Researcher: What sort of surface does the nanobody cover on this DUF393 domain-containing protein from Luteolibacter?

Modeller: A mostly helical patch, rich in leucine and phenylalanine, with some basic and polar residues. Every structure and every change in binding discussed here is predicted, not measured.

Researcher: The target sequence is: MKTLRFYIHPECERCRRLSHFHRRFDWQHRIEHTTRTPATGELKPGQVVAQDIESGEYFQGHRAIQALCRTIPLYRIFLPLFWLKPVRDKLDLQLSGCVNGLCEV

The starting nanobody, numbered sequentially rather than by an antibody scheme, is: QVQLVESGGGLVQPGGSLRLSCAASGFPFSNYPMSWVRQAPGEGFEWVSSIDPSGNTYDGDSAKGRFTTSRDDAKNTLYLQMSNLQPEDTGVYYCATPELDDDGFFLISWGQGTQVTVSS

Backbone model:
Amino acid sequence: MKTLRFYIHPECERCRRLSHFHRRFDWQHRIEHTTRTPATGELKPGQVVAQDIESGEYFQGHRAIQALCRTIPLYRIFLPLFWLKPVRDKLDLQLSGCVNGLCEV
Amino acid sequence: QVQLVESGGGLVQPGGSLRLSCAASGFPFSNYPMSWVRQAPGEGFEWVSSIDPSGNTYDGDSAKGRFTTSRDDAKNTLYLQMSNLQPEDTGVYYCATPELDDDGFFLISWGQGTQVTVSS
Repeated sequence: MKTLRFYIHPECERCRRLSHFHRRFDWQHRIEHTTRTPATGELKPGQVVAQDIESGEYFQGHRAIQALCRTIPLYRIFLPLFWLKPVRDKLDLQLSGCVNGLCEV
Repeated sequence: QVQLVESGGGLVQPGGSLRLSCAASGFPFSNYPMSWVRQAPGEGFEWVSSIDPSGNTYDGDSAKGRFTTSRDDAKNTLYLQMSNLQPEDTGVYYCATPELDDDGFFLISWGQGTQVTVSS
């Protein structure tokens, strides 16, 4: 049963590679990966959004990655990183969109 | 390069205690959160506990009330004090350090593990 919908921009190659990598660990197939536009608005390449399917709540920036980590059992090891402001800030910067055409790294 | 070496495992009777150690090197240990993870034979990994750089601990369901996680930043060592051990606690125990690399990828380093066996 899908519990999280994870939105990526269709032209973001890095986002697709990361999505493919994370699928290997979603053994219970709880994440729906999509390139559709979320109700929160258009994504820039490099931005991601997650939506809790039951509640309908949307998560942007580091909160989207945090939701991903809550959903994949093995990834719960990474949840303590979100206690650290430098980590949250770095993720928010990296997920803000393309910078000087480098969003495909 | 990151190195994590677990020790202190062994054979113990139900109800017994063990203290696991994890010697860390190759990174600024005092700035990193650390975790204990275990794997029973033929099963997936289970998160046991975590500790942040300030010493705050966060316990998984299996650890609450029985295990205490601590760190000694001067010795670059993570500890897991286990008490009231039961056969269900049998497995290989790993210490791990999660990291966010410069490119935004999550990385995890862990050691080779130390075997804990709880049997009468």

Does the substitution F106G, in CDR3, disrupt its association with the target?

Modeller: Yes, predicted association is weaker. Neither version has a reliable placement on the target, so contacts cannot explain it, though losing a hydrophobic side chain may matter. The starting design remains the current lead.

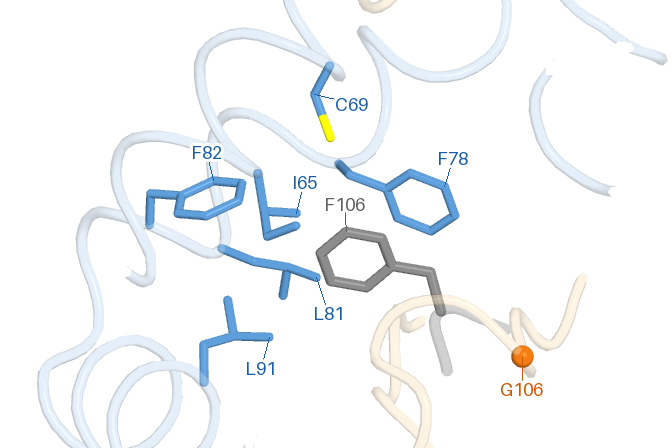
F106G near target F78, L81 and F82, with the old side chain gray, the new one orange and target residues blue. In every panel, a dashed line is a polar contact in that particular model; only those that persist from model to model count as bonds in the text.

Researcher: After P33Y in CDR1 and F106L, does it bind more or less avidly?

Modeller: Far more avidly, by prediction, and it now has a definite placement. Binder Y33 hydrogen-bonds to the backbone of target I77 and rests against P80 and L81, while binder L106 meets target Y75 and F78. Both suit a nonpolar surface, but their contributions cannot be separated. This becomes the current lead.

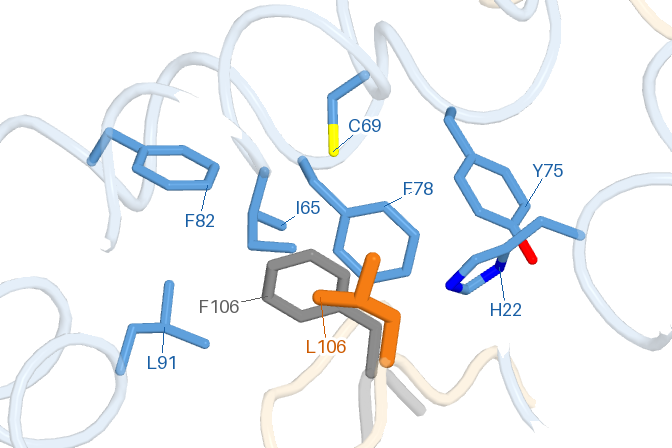
F106L among target residues including Y75, F78 and F82.

Researcher: In short, what is the expected effect of Y58N in CDR2 with I108M in CDR3?

Modeller: They are expected to diminish binding. In the current lead, Y58 lies against target P80, and I108 against target L74 and F78. With a small polar amide and a more flexible chain in their places, the placement becomes uncertain. Either could be responsible, and neither is kept.

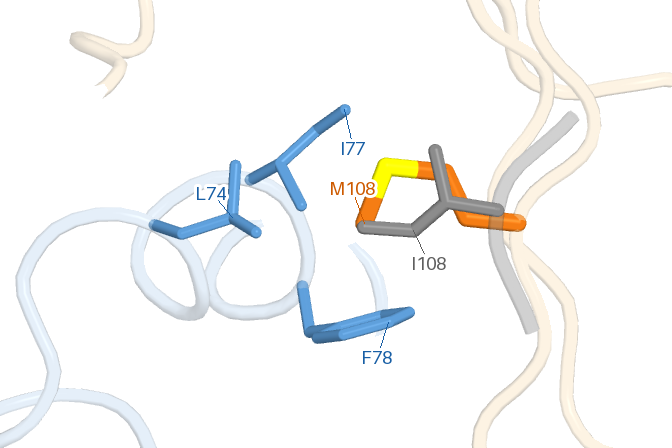
I108M beside target L74, I77 and F78.

Researcher: Which direction does binding move with E99Y in CDR3?

Modeller: Upward in the prediction, so Y99 joins the current lead. Like the glutamate, it only grazes target F78 and L81, but an uncharged ring plausibly suits those neighbours better. Binder W47 gains a backbone-to-backbone hydrogen bond with target P73, and binder L106 and I108 reach target F82 and I77, respectively. Losses include binder Y33's hydrogen bond.

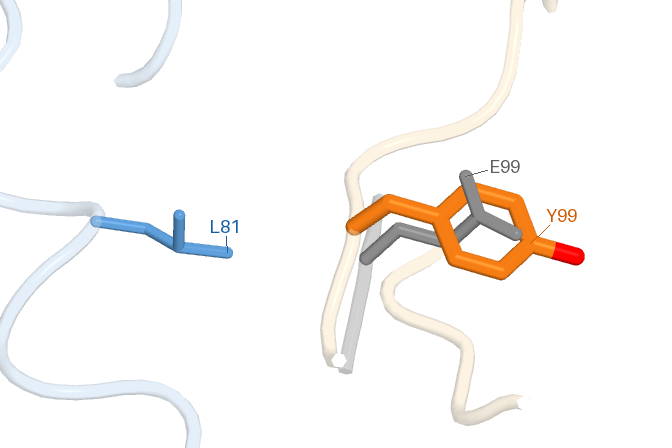
E99Y next to target L81.

Researcher: Does Y33L, with L107P in CDR3, disrupt association?

Modeller: Yes, modelled association is severely disrupted, and the current lead stands. Binder L33 still meets target P80 and L81, and position 107 still brushes target F78. Elsewhere, binder F45 leaves target F25, and both F45 and W47 lose backbone hydrogen bonds. A new salt bridge from binder D102 to target K90 apparently cannot compensate.

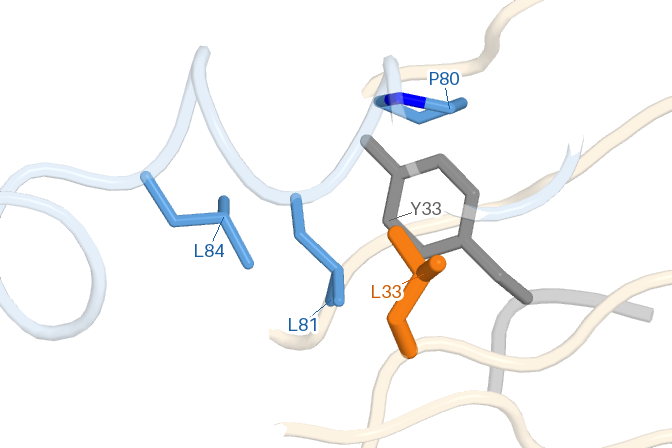
Y33L with target P80, L81 and L84.

Researcher: With Y99F and L107G, is binding more or less avid?

Modeller: More avid, the prediction suggests, and both enter the current lead. Local contacts hardly explain it: position 99 still skims target F78 and L81, and 107 skims F78. Binder P98 gains contact with target L81, and binder F105 with target Q94, while binder Y33 and Y58 release target L81 and P80, respectively. CDR3 may be settling differently, through either substitution or both.

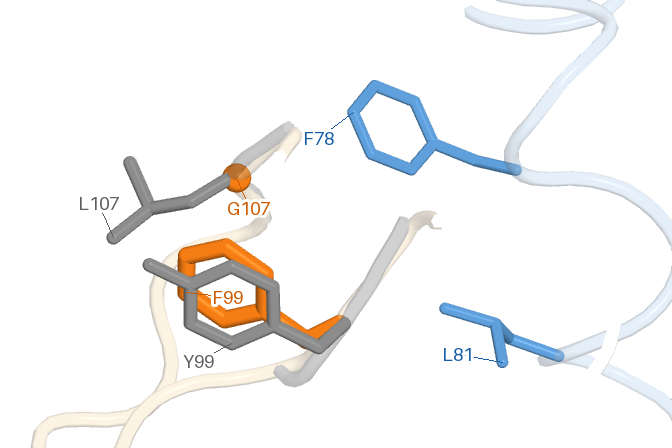
Y99F and L107G near target F78 and L81.

Researcher: What effect should I expect from S54D in CDR2 with G107L?

Modeller: Expect diminished binding, so neither is kept. Position 54 has no lasting target contact either way, and leucine at 107 only brushes target F78, as glycine does. However, the backbone hydrogen bonds from binder framework residues F45 and W47 to target W27 and P73 disappear, and binder F105 leaves target R14. Glycine may permit a helpful loop shape, though S54D could also contribute.

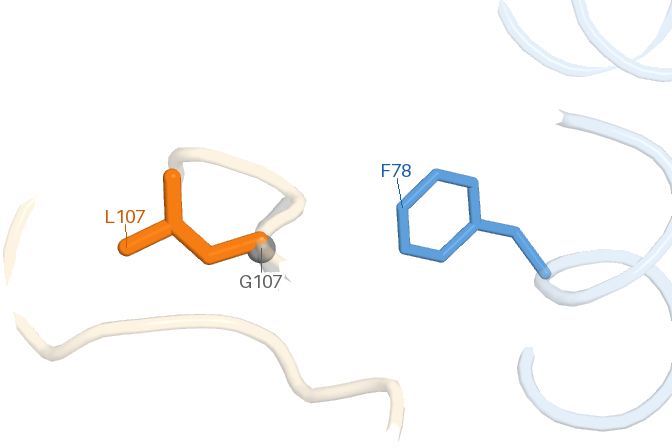
G107L beside target F78.

Researcher: Which way does binding go with F99E?

Modeller: Sharply downward, as modelled, so F99 stays. Glutamate keeps a marginal contact with target F78 but none with L81. Binder P98 also loses target L81, and both framework hydrogen bonds go. This step isolates position 99, which matters despite touching so little, perhaps because a ring there supports the loop's fit.

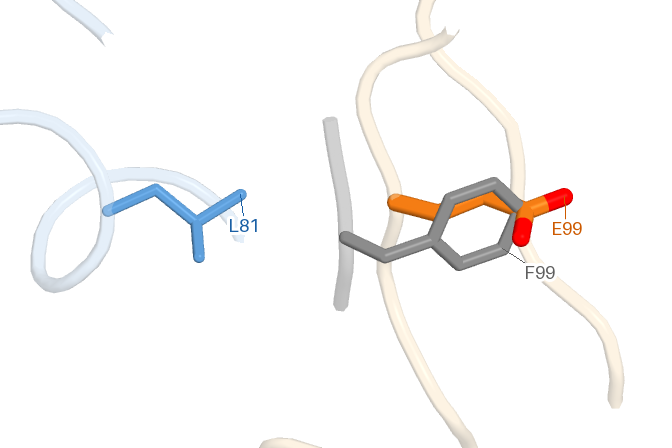
F99E next to target L81.

Researcher: Does Y58F disrupt association?

Modeller: No, predicted association is essentially unaffected. Tyrosine leans on target W83 and phenylalanine on target P80, suggesting that the hydroxyl is dispensable and either contact serves. The current lead keeps Y58.

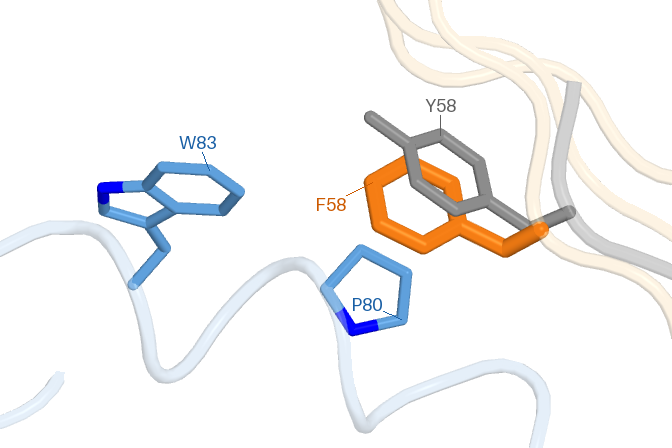
Y58F with target P80 and W83.

Researcher: After Y33V and the CDR3 substitution F105M, does it bind more or less avidly?

Modeller: Far less avidly, by prediction, and both are dropped. Binder V33 keeps target P80 and adds L81. Binder F105 lies against target R14 and Q94, whereas methionine meets target L18 instead, and both framework hydrogen bonds vanish. A flat ring may suit those long polar side chains, but this step removes two rings at once.

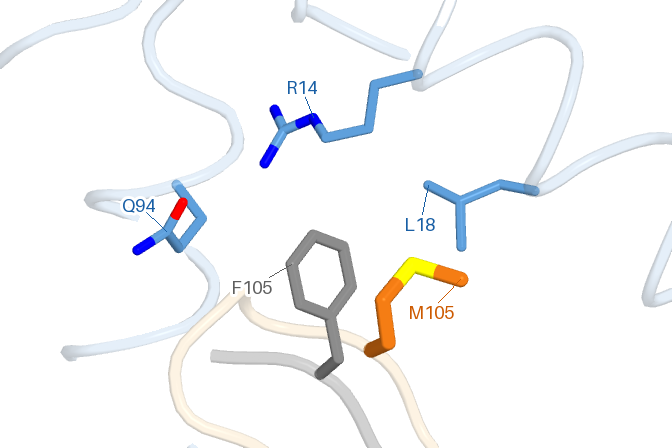
F105M among target R14, L18 and Q94.

Researcher: Briefly, what is D102E in CDR3 expected to do?

Modeller: It is expected to have no real effect. Aspartate only just reaches target K90, while glutamate hydrogen-bonds to it through its own backbone. The charge is conserved, and the added bond brings no evident benefit. D102 stays.

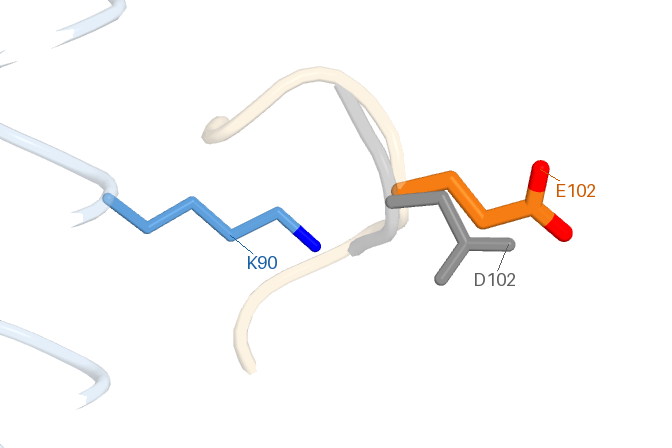
D102E beside target K90.

Researcher: Where does binding move with L100P and G107S, both in CDR3?

Modeller: Steeply downward in the prediction, leaving the current lead unchanged. Binder L100 spans target V87, K90 and L91. Proline retains V87 and makes a backbone hydrogen bond with K90, but loses L91. Binder S107 merely grazes target F78. Both framework hydrogen bonds go, as does binder F45's contact with target F25. Shorter hydrophobic reach or an altered loop shape could be the cause.

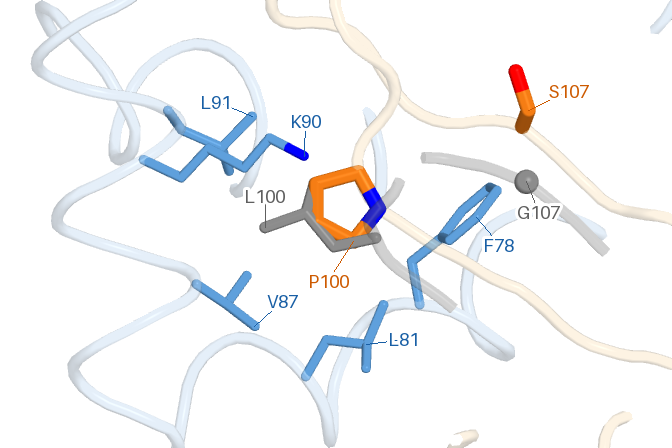
L100P and G107S with target F78, L81, V87, K90 and L91.

Researcher: Do Y33F and G107F disrupt association?

Modeller: Yes, heavily, according to the prediction, so neither is adopted. Binder F33 adds target L81 and L84 to the existing P80 contact, while binder F107 hardly reaches target F78. Yet the framework again loses its hydrogen bonds and its contact with target F25. Extra hydrophobic contact in one place seems not to offset poorer seating elsewhere.

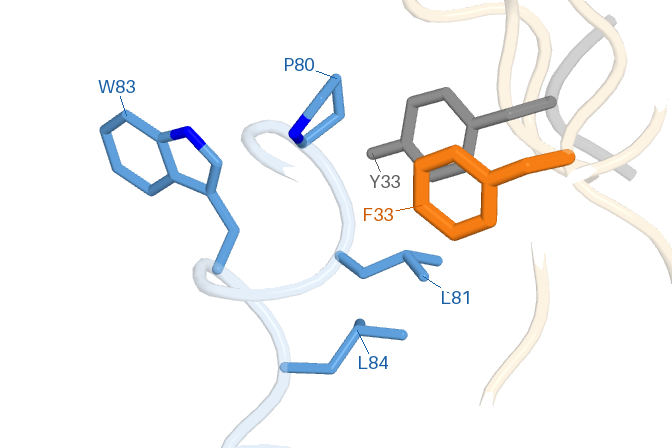
Y33F near target P80, L81, W83 and L84.

Researcher: Is binding more or less avid after G104L and L106I in CDR3?

Modeller: Much less avid, as computed, and the current lead holds. There, the backbone of G104 hydrogen-bonds to target Q94, and binder L106 sits against target F78. The variant has no dependable placement. Replacing glycine could strain the turn, and isoleucine's branching near the backbone could spoil the fit, but neither is tested alone.

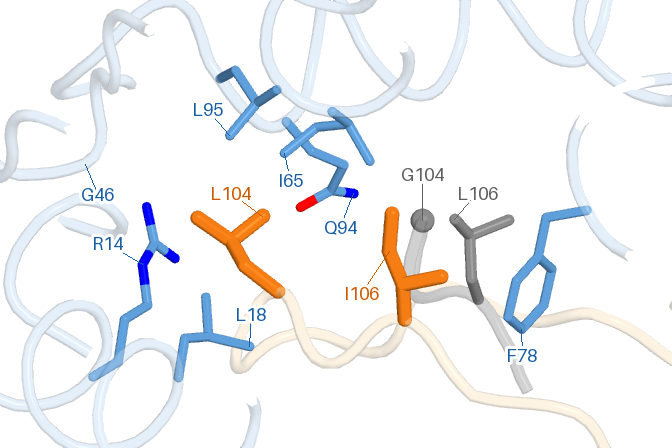
G104L and L106I among target residues including R14, F78 and Q94.

Researcher: What is the expected effect of Y58D with P98G in CDR3?

Modeller: Binding is expected to diminish greatly, so both are discarded. Binder D58 loses target W83 and finds no stable partner. Binder P98 nestles against target I77, F78 and L81, which glycine scarcely reaches. Both substitutions remove nonpolar surface, a plausible cause, and the framework also loses target F25 and both hydrogen bonds.

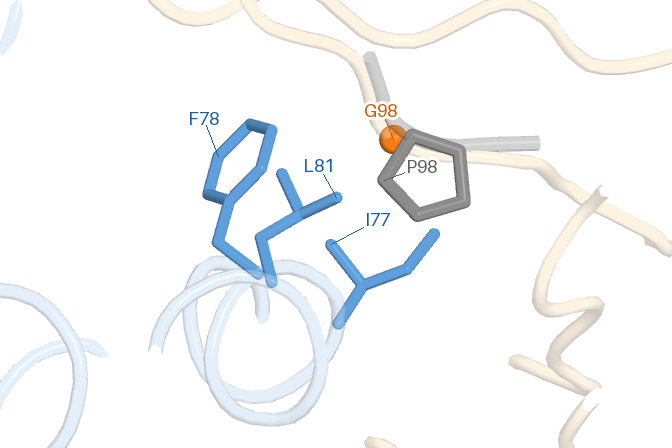
P98G beside target I77, F78 and L81.

Researcher: Which direction does binding take with A96F and D103H in CDR3?

Modeller: Far downward, by prediction, and neither carries forward. In the current lead, A96 lightly touches target I77, and D103 lightly touches target Q94. The variant cannot be placed reliably, so contacts give no explanation. A bulky ring may not fit at 96, or the lost charge at 103 may matter.

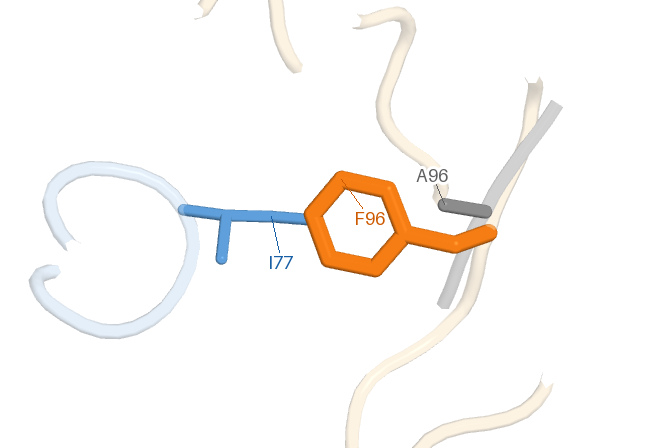
A96F near target I77, with the variant laid onto the earlier design's pose.

Researcher: Does F99L disrupt association?

Modeller: Yes, predicted association is badly disrupted, so F99 stays. Phenylalanine only skims target F78 and L81, yet with leucine the binder has no settled placement. Hydrophobicity alone therefore seems insufficient. Taken with the glutamate and tyrosine results, this points to a preference for an aromatic ring.

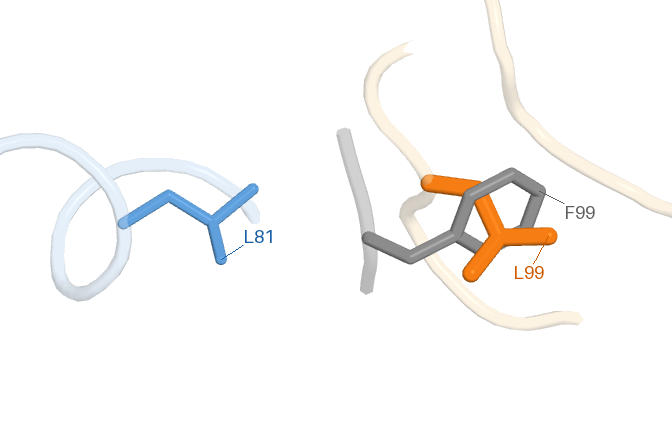
F99L next to target L81.

Researcher: After G104D and L106V, does it bind more or less avidly?

Modeller: Far less avidly, as modelled, and the current lead is retained. With no trustworthy placement, nothing shows whether binder 104 keeps its backbone bond to target Q94, or 106 its contact with target F78. Again glycine is lost alongside new branching near the backbone, so either could be responsible.

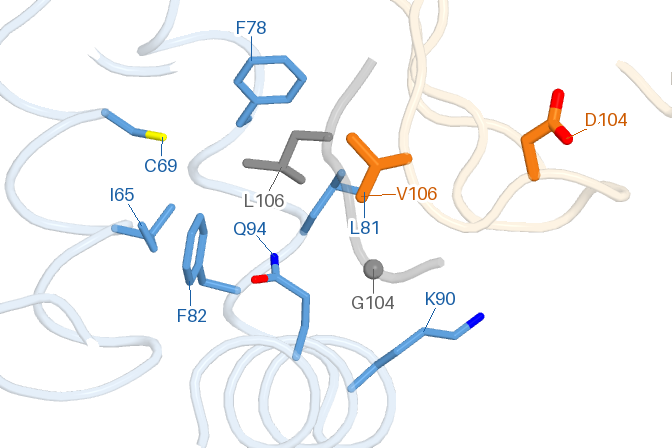
G104D and L106V near target F78, F82 and Q94, with the variant laid onto the earlier design's pose.

Researcher: Which design is best overall?

Modeller: The one from the sixth step, carrying P33Y, E99F, F106L and L107G relative to the start. It is predicted to bind far better than the starting design, with a confidently modelled interface. Its sequence is: QVQLVESGGGLVQPGGSLRLSCAASGFPFSNYYMSWVRQAPGEGFEWVSSIDPSGNTYDGDSAKGRFTTSRDDAKNTLYLQMSNLQPEDTGVYYCATPFLDDDGFLGISWGQGTQVTVSS

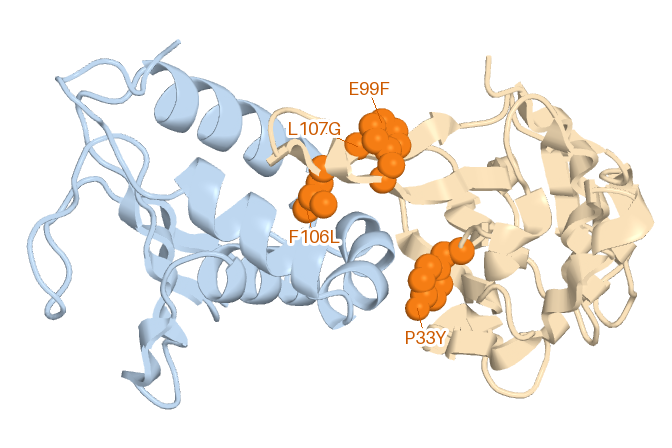
The whole final complex, with the target pale blue, the binder pale orange and side chains that differ from the start as orange spheres.

Researcher: What does this target want from a binder?

Modeller: The predictions favor broad nonpolar coverage of target L74, I77, F78 and L81, supplied in CDR3 by P98, L106 and I108, with binder L100 extending to target V87 and L91. They favor rings at binder 33, 58 and 105, against target P80, W83 and the R14 and Q94 pair, respectively, though that evidence comes mostly from paired substitutions. At 58, tyrosine and phenylalanine both serve. The clearest single preference is an aromatic ring at binder 99, despite its slight contact.

The framework carries the interface too. Binder V37, F45 and W110 cover target L74, and the backbones of binder F45 and W47 bond to target W27 and P73. Many poorer variants lose those bonds even while gaining contacts elsewhere.

The predictions argue against glutamate or leucine at binder 99. More tentatively, they favor keeping glycine at 104 and 107, and avoiding small polar residues at 58, bulk at 96, glycine at 98, proline at 100, and glycine, valine or isoleucine at 106.